# Substitutions in a minibinder against an Acidobacteriota four-helix bundle

The target is a four-helix bundle protein from Acidobacteriota, possibly one domain of a longer chain.

Target sequence: MAAPELLERTHVFALAVLRFCRRLPHSPEAREAAAQLRRAANSVRSNYRAARRGRSRAEFQAKLGIVFEEADECAGWLEYLRDGNIRHDPALVEEARALARIFAKAVKTTRANTIRLRNLPSS

The starting binder was a helical miniprotein of 92 residues: MSEGEEILEELEEALEKVKRNGVDEELDKILAEAIDVMAENDDNPELREEFFDLIIIVAIKYDEWVKGNKSKKEELIEAFEKLIEVLKKMIE

The predicted pose of the binder on its target:
């Protein structure tokens, strides 16, 4: 049985970030960025796993919100490392941005008003 | 008819609209309602987890398709059909 698309995708992303961080120089600024980036990427992975186990729409939405924020933070750190001329991985930046966009839409979908008034009962 | 069966019918109608290039402006509400109905289903935790994955996938692919990415139609239909299949299994 294949892993679900997003579960696998967030896992693969976190592993790609881990490998990216291993190739960073050992300067203090690169070490700090690596620590923050690893934390955020692992948070994307772990909070998506937690969201799938939510027992209410509100719990699902809250966990997806965290995933969005952490994916966006990953993009920010990757762009910082690129713009600081430390290391650039354009595919990884684009994946972080794609994940942030995915989870922003997911949060929006979970916020939709479920009370339906368009087909009121006729008496 | 159960709430699960009602959601299934709404999703099937939305899928048929997609197949004929129609836009269902209520899709986000249908997906959110599906979450509300199925979030408490403990009968098959693995199916429930897959259901949540597919809700997001359908939402994303639908949004991309509506924004004019015509290459996403087949992927959207496939994800939609998978979601319906999983929901059918959950309400058996």
């Amino acid at each position: 049985m294949a892993a679900p698309e997003l579960l696998e995708r967030t896992h693969v992303f976190a592993l790609a970030v881990l490998r990216f961080c291993r190739r960073l120089p050992h300067s203090p600024e690169a070490r700090e960025a690596a620590a923050q980036l690893r934390r955020a990427a692992n948070s994307v992975r772990s909070n998506y796993r937690a969201a799938r186990r939510g027992r209410s729409r509100a719990e699902f939405q809250a966990k997806l919100g965290i995933v969005f924020e952490e994916a966006d933070e990953c993009a920010g750190w990757l762009e910082y490392l690129r713009d600081g001329n430390i290391r650039h991985d354009p595919a990884l930046v684009e994946e972080a941005r794609a994940l942030a966009r995915i989870f922003a839409k997911a949060v929006k979908t979970t916020r939709a008003n479920t009370i339906r008034l368009r087909n009121l009962p006729s008496s | 008819m159960s709430e699960g069966e009602e959601i299934l019918e709404e999703l099937e109608e939305a899928l048929e609209k997609v197949k004929r290039n129609g836009v269902d402006e209520e899709l986000d509400k249908i997906l959110a309602e599906a979450i509300d109905v199925m979030a408490e289903n403990d009968d098959n935790p693995e199916l429930r987890e897959e259901f949540f994955d597919l809700i997001i996938i359908v939402a994303i692919k639908y949004d991309e398709w509506v924004k004019g990415n015509k290459s996403k139609k087949e992927e959207l239909i496939e994800a939609f059909e998978k979601l319906i299949e999983v929901l059918k299994k959950m309400i058996e």

The site on the target included hydrophobic and aromatic residues (L6, Y48, F60, L64, I102, A106), an arginine-rich stretch from R52 to R57, and the helix end and tail running from K105 onward. The binder faced it with helices 2 and 3. None of these binders was made or assayed, so structures and outcomes alike are computed.

## Round 1: E49D

In complex with the target, E49D was predicted to reduce affinity. The glutamate, on binder helix 3, had packed against and formed salt bridges with target R52 and R53. Aspartate, one methylene shorter, kept both bridges but lost the packing on R53, while binder D53 stopped packing on target R52. That lost packing may have outweighed the new hydrogen bonds that appeared nearby. The starting design remained the running best.

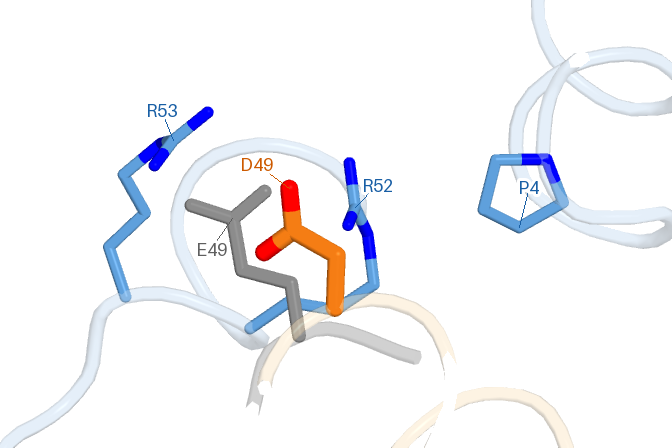
E49D beside target P4, R52 and R53, with the old side chain gray, the new one orange and target residues blue. The close-ups each come from a single predicted structure, whose polar contacts are dashed; the text counts only contacts that most of the models share.

## Round 2: A32Q

The model suggested that A32Q left affinity far lower than before. The helix 2 alanine had sat against target R57 and A112, whereas glutamine met N113 instead. Binder D28 also lost its hydrogen bond and packing with target T109. The larger side chain probably did not fit where the two chains came so close, and it was dropped.

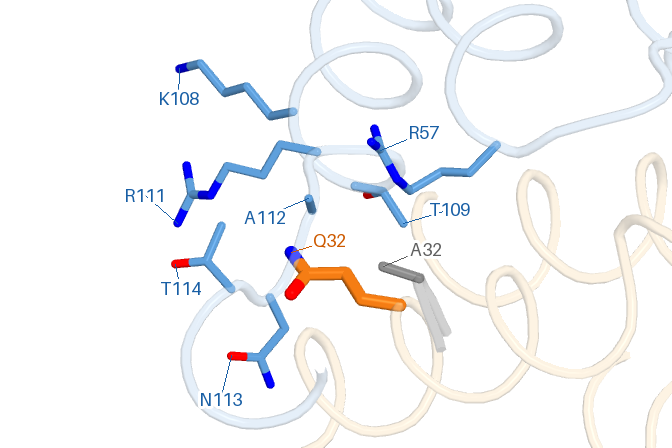
A32Q with target residues including R57, T109, A112 and N113.

## Round 3: E50K

For E50K, the predicted strength of binding shrank. This helix 3 glutamate had only grazed target R52, and lysine made no lasting contact, so the contacts explain little. Reversing a charge near several target arginines may have weakened longer-range attraction. E50 stayed.

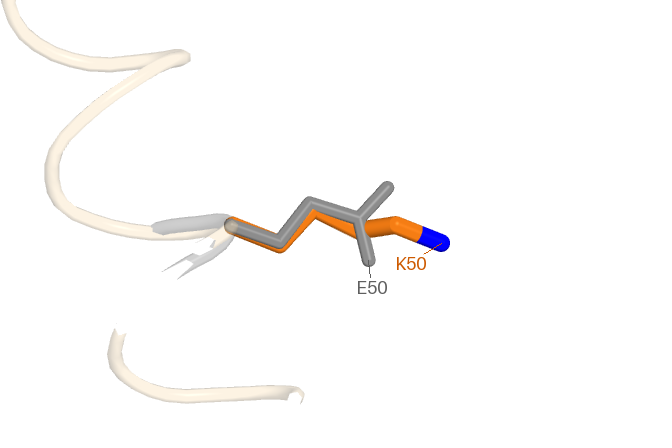
E50K, with no target residue near enough to be drawn.

## Round 4: I56A

Modelled against the target, I56A was a strongly affinity-reducing change. The isoleucine reached from helix 3 to target L6, Y48, F60, L64 and A106, and with alanine the binder could no longer be placed reliably. A methyl group presumably left this hydrophobic pocket mostly empty, removing a central anchor. The substitution was discarded.

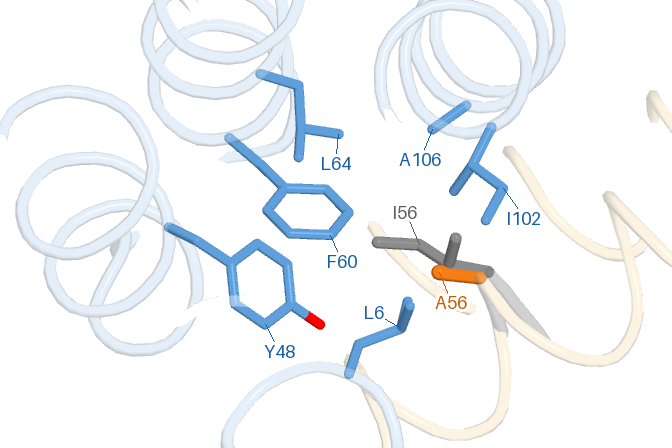
I56A laid onto the earlier design's pose, among target L6, Y48, F60, L64, I102 and A106.

## Round 5: D53Y

The model indicated that D53Y left affinity much lower. On helix 3, the aspartate had hydrogen-bonded to target Y48, formed a salt bridge with R52, and packed on both as well as P4. Tyrosine kept only the packing on R52, and binder I56 lost touch with target L6. A bulky neutral ring apparently could not replace a compact carboxylate with two polar partners, so D53 was retained.

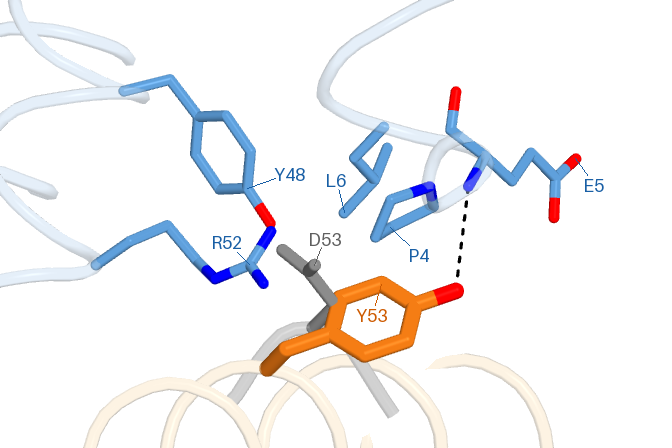
D53Y near target P4, L6, Y48 and R52.

## Round 6: R48V

With R48V, computed binding strength fell sharply. The arginine on binder helix 3 had donated a hydrogen bond to the backbone of target G54, and the valine variant yielded no trustworthy binding arrangement. Valine is short, cannot donate a side-chain hydrogen bond and is less at home in helices, any of which could have mattered. The running best was unchanged.

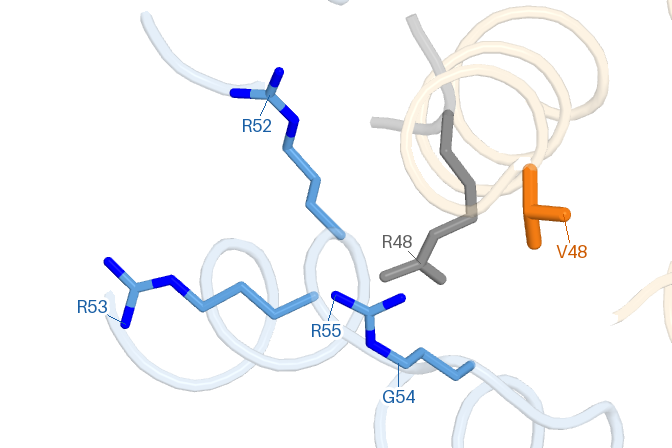
R48V beside target R52, R53, G54 and R55.

## Round 7: E26Q

In the complex, E26Q was predicted to be affinity-neutral. This binder loop residue went from brushing target R116 to brushing I115. Binder K29 gained packing on target I115, while binder D36 lost its hydrogen bond to target T114. The charge at this rim position seemed to matter little, and the substitution was not adopted.

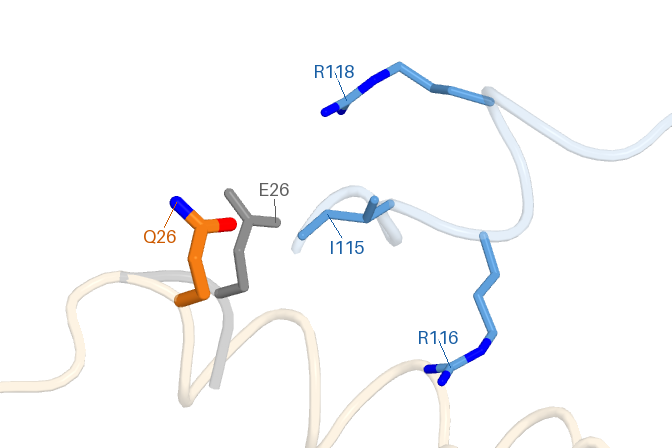
E26Q near target I115, R116 and R118.

## Round 8: E40V

According to the model, E40V left affinity about where it was. Both side chains only skimmed target R55 from a binder loop. The glutamate had formed no salt bridge, so there was probably little to lose. The starting design still stood.

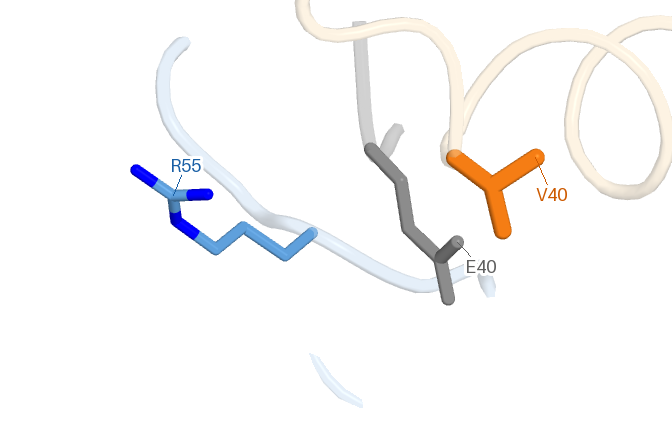
E40V next to target R55.

## Round 9: I30Q

For I30Q, predicted binding strength held roughly steady. Neither isoleucine nor glutamine at this helix 2 position made consistent contact with the target, which likely explains why a polar replacement was tolerated. It was not carried forward.

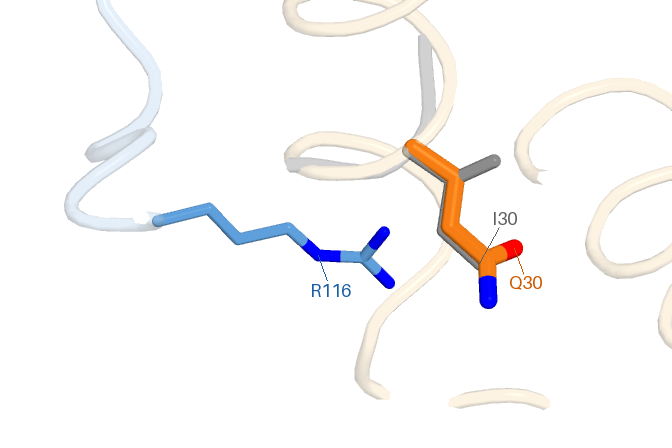
I30Q with target R116.

## Round 10: E33S

For the bound complex, E33S was a predicted affinity-enhancing change. The helix 2 glutamate had packed on target T114 and formed a salt bridge with R116. Serine kept the packing and traded the bridge for a hydrogen bond to the backbone of target I115.

On helix 1, binder E6 and I7 now packed on target L117, and binder E10 on target I115, although the contacts from binder A32 to target R57 and binder D36 to target T114 were lost. The small hydroxyl side chain may have let the target's tail lie closer along the binder. E33S became the running best.

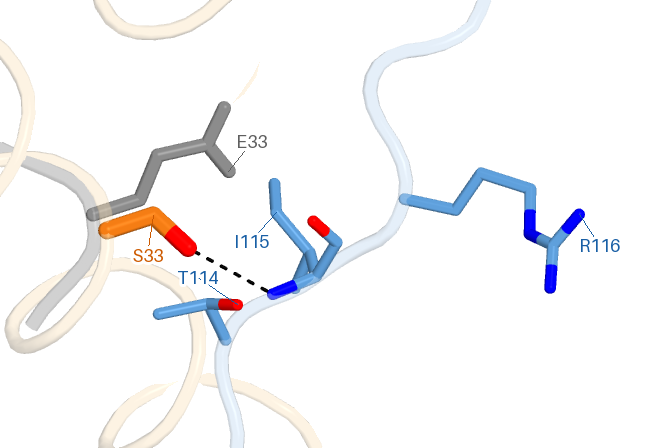
E33S beside target T114, I115 and R116.

## Round 11: F52Y

The model suggested that adding F52Y left affinity higher than before. Like phenylalanine, the helix 3 tyrosine packed on target R52 and F60, but it also packed on G54 and hydrogen-bonded to that residue's backbone. Binder R48 gave up its own bond to target G54 and sat near the like-charged target R55, on which binder A39 now packed.

The likely advantage was that one added hydroxyl supplied a polar anchor without sacrificing the ring's packing. The running best now carried E33S and F52Y.

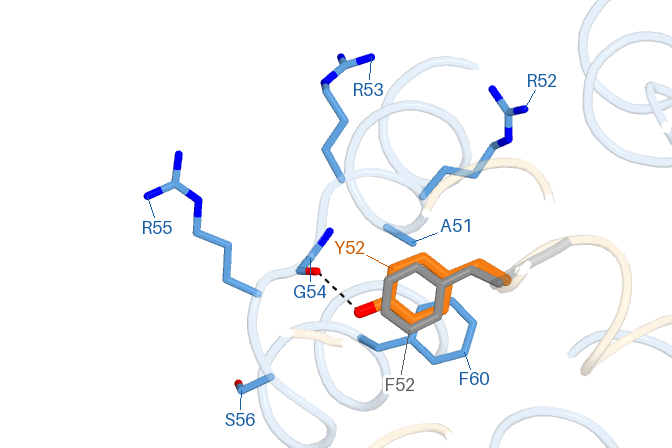
F52Y among target residues including R52, G54, R55 and F60.

## Round 12: I35E

For I35E, the expected strength of binding dropped steeply. The helix 2 isoleucine had packed on target R57 and F60, and with glutamate no dependable complex emerged. Even with an arginine nearby, burying a carboxylate against a phenyl ring probably cost too much in lost hydration and packing. I35 was kept.

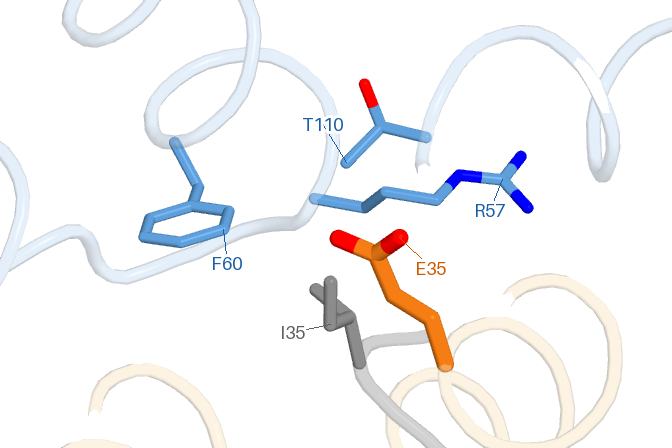
I35E beside target R57, F60 and T110.

## Round 13: R48N

In complex with the target, R48N was predicted to reduce affinity greatly. Asparagine removed the like-charge pairing with target R55 but only grazed target R52. Binder A39 lost its packing on target R55, while binder E3 picked up target L120.

Since binder R48 had already lost its bond to target G54, these contacts hardly explain so large a drop. Together with valine, the result suggested a need for length, positive charge or helix stability here. The arginine stayed.

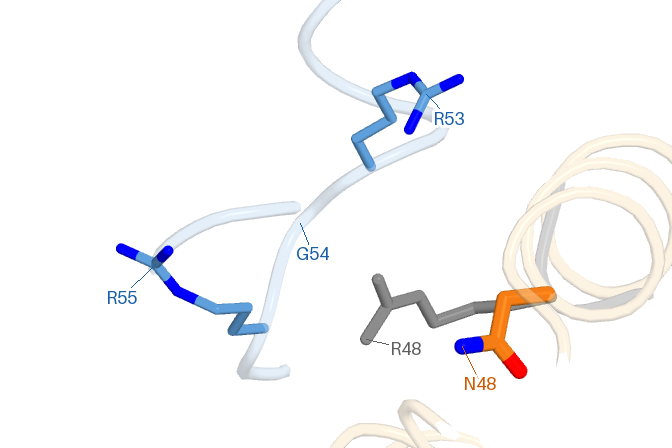
R48N near target R53, G54 and R55.

## Round 14: E6V

The model left affinity essentially unchanged with E6V. In the running best, this helix 1 glutamate no longer showed a persistent target contact, whereas valine packed on target L117. A hydrophobic touch so far along a probably mobile tail seemed to be worth little, and it was not adopted.

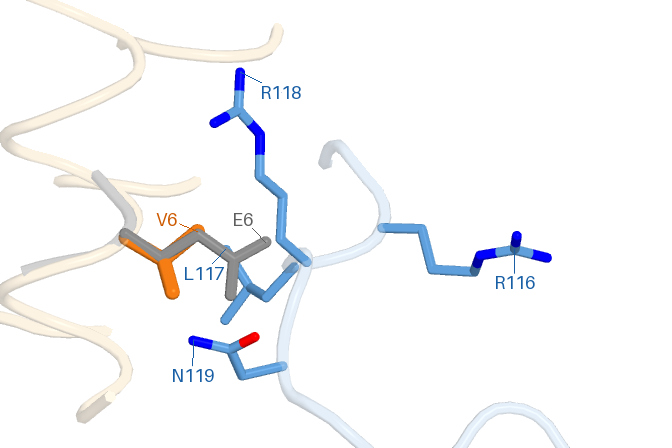
E6V with target R116, L117, R118 and N119.

## Round 15: E6S

For E6S, computed binding strength persisted at about the same level. Serine also packed on target L117, a contact the glutamate lacked. With acidic, hydrophobic and small polar residues faring alike, binder position 6 looked permissive. The running best kept E6.

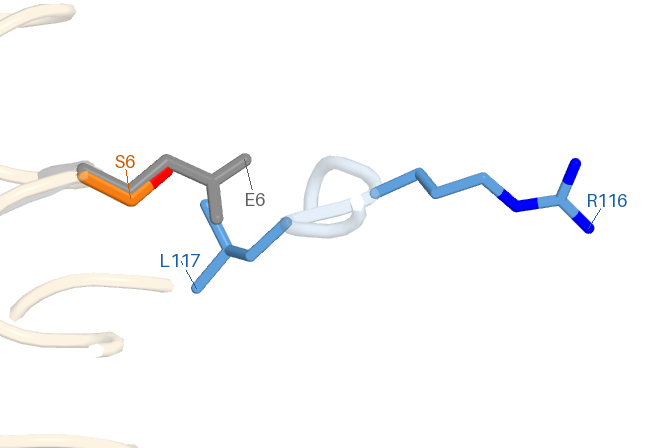
E6S near target R116 and L117.

## Round 16: R48K

Modelled in the complex, R48K was an affinity-neutral change. Where arginine had sat close to target R55, lysine packed on target R53 and hydrogen-bonded to the backbone of G54. The new contacts brought no clear gain, so R48 stayed. Still, lysine held up where valine and asparagine had not, consistent with a preference for a long, basic, helix-friendly side chain.

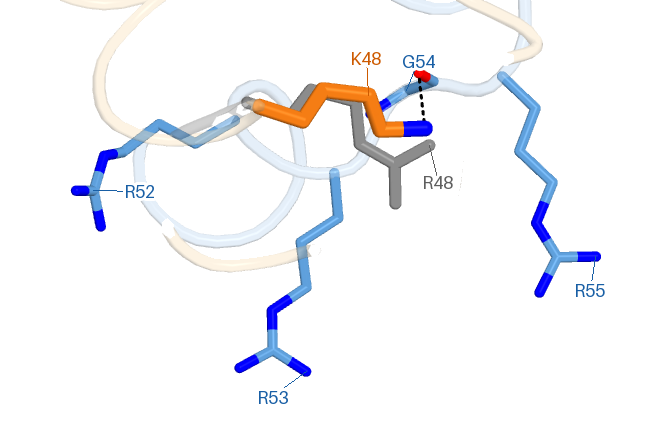
R48K beside target R52, R53, G54 and R55.

## Round 17: E49K

The model suggested that E49K left affinity about where it was. By now the glutamate engaged only target R52. Lysine kept that packing, lost the salt bridge and brought its positive charge near target R53.

The contacts do not explain why reversal was tolerated when aspartate had hurt. Packing on target R52 may have counted for more than charge, but the two were tried in different backgrounds. E49K was not kept.

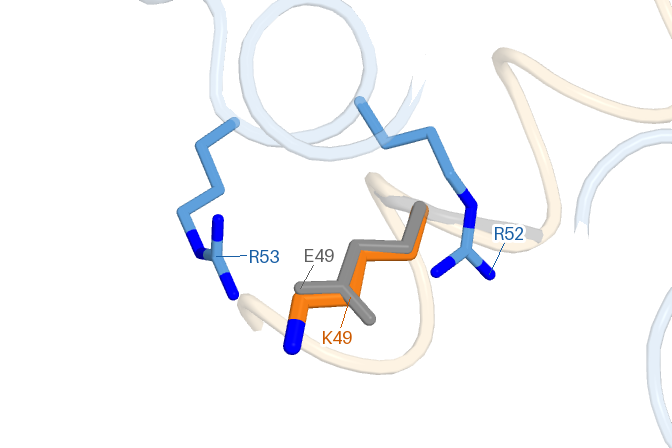
E49K beside target R52 and R53.

## The best design and what this target wants

The best design overall carried E33S and F52Y, had a confidently modelled interface, and was predicted to bind better than the start.

Final sequence: MSEGEEILEELEEALEKVKRNGVDEELDKILASAIDVMAENDDNPELREEFYDLIIIVAIKYDEWVKGNKSKKEELIEAFEKLIEVLKKMIE

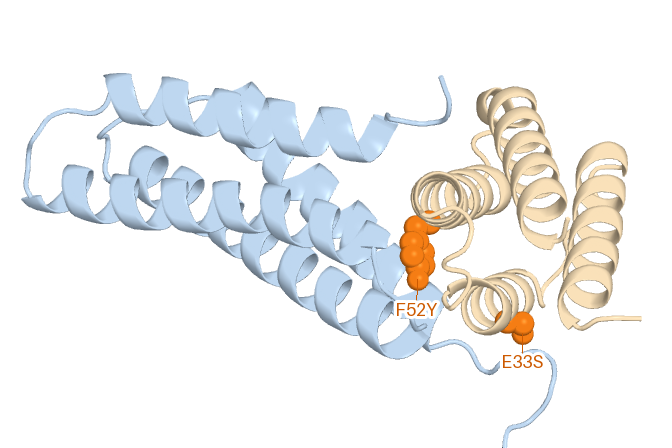
The final complex, with the target pale blue, the binder pale orange and side chains that differ from the start as orange spheres.

The predictions favored a hydrophobic center, with binder I56 filling the pocket around target L6, Y48, F60 and L64, and binder I35 covering target R57 and F60. Around it they favored specific polar pairings: binder D53 with target Y48 and R52, binder Y52 with the backbone of target G54, and binder S33 with the backbone of target I115. Binder position 32 did best small, position 48 long and basic, and position 50 acidic. Binder positions 6, 26, 30 and 40 tolerated what was tried.

The predictions argued against shrinking or charging the hydrophobic anchors, adding bulk at binder positions 32 or 53, and shortening the side chains at 48 or 49. Despite the target's many arginines, extra negative charge was no general recipe, since both predicted gains came with a hydroxyl-bearing side chain bonding to the target's backbone.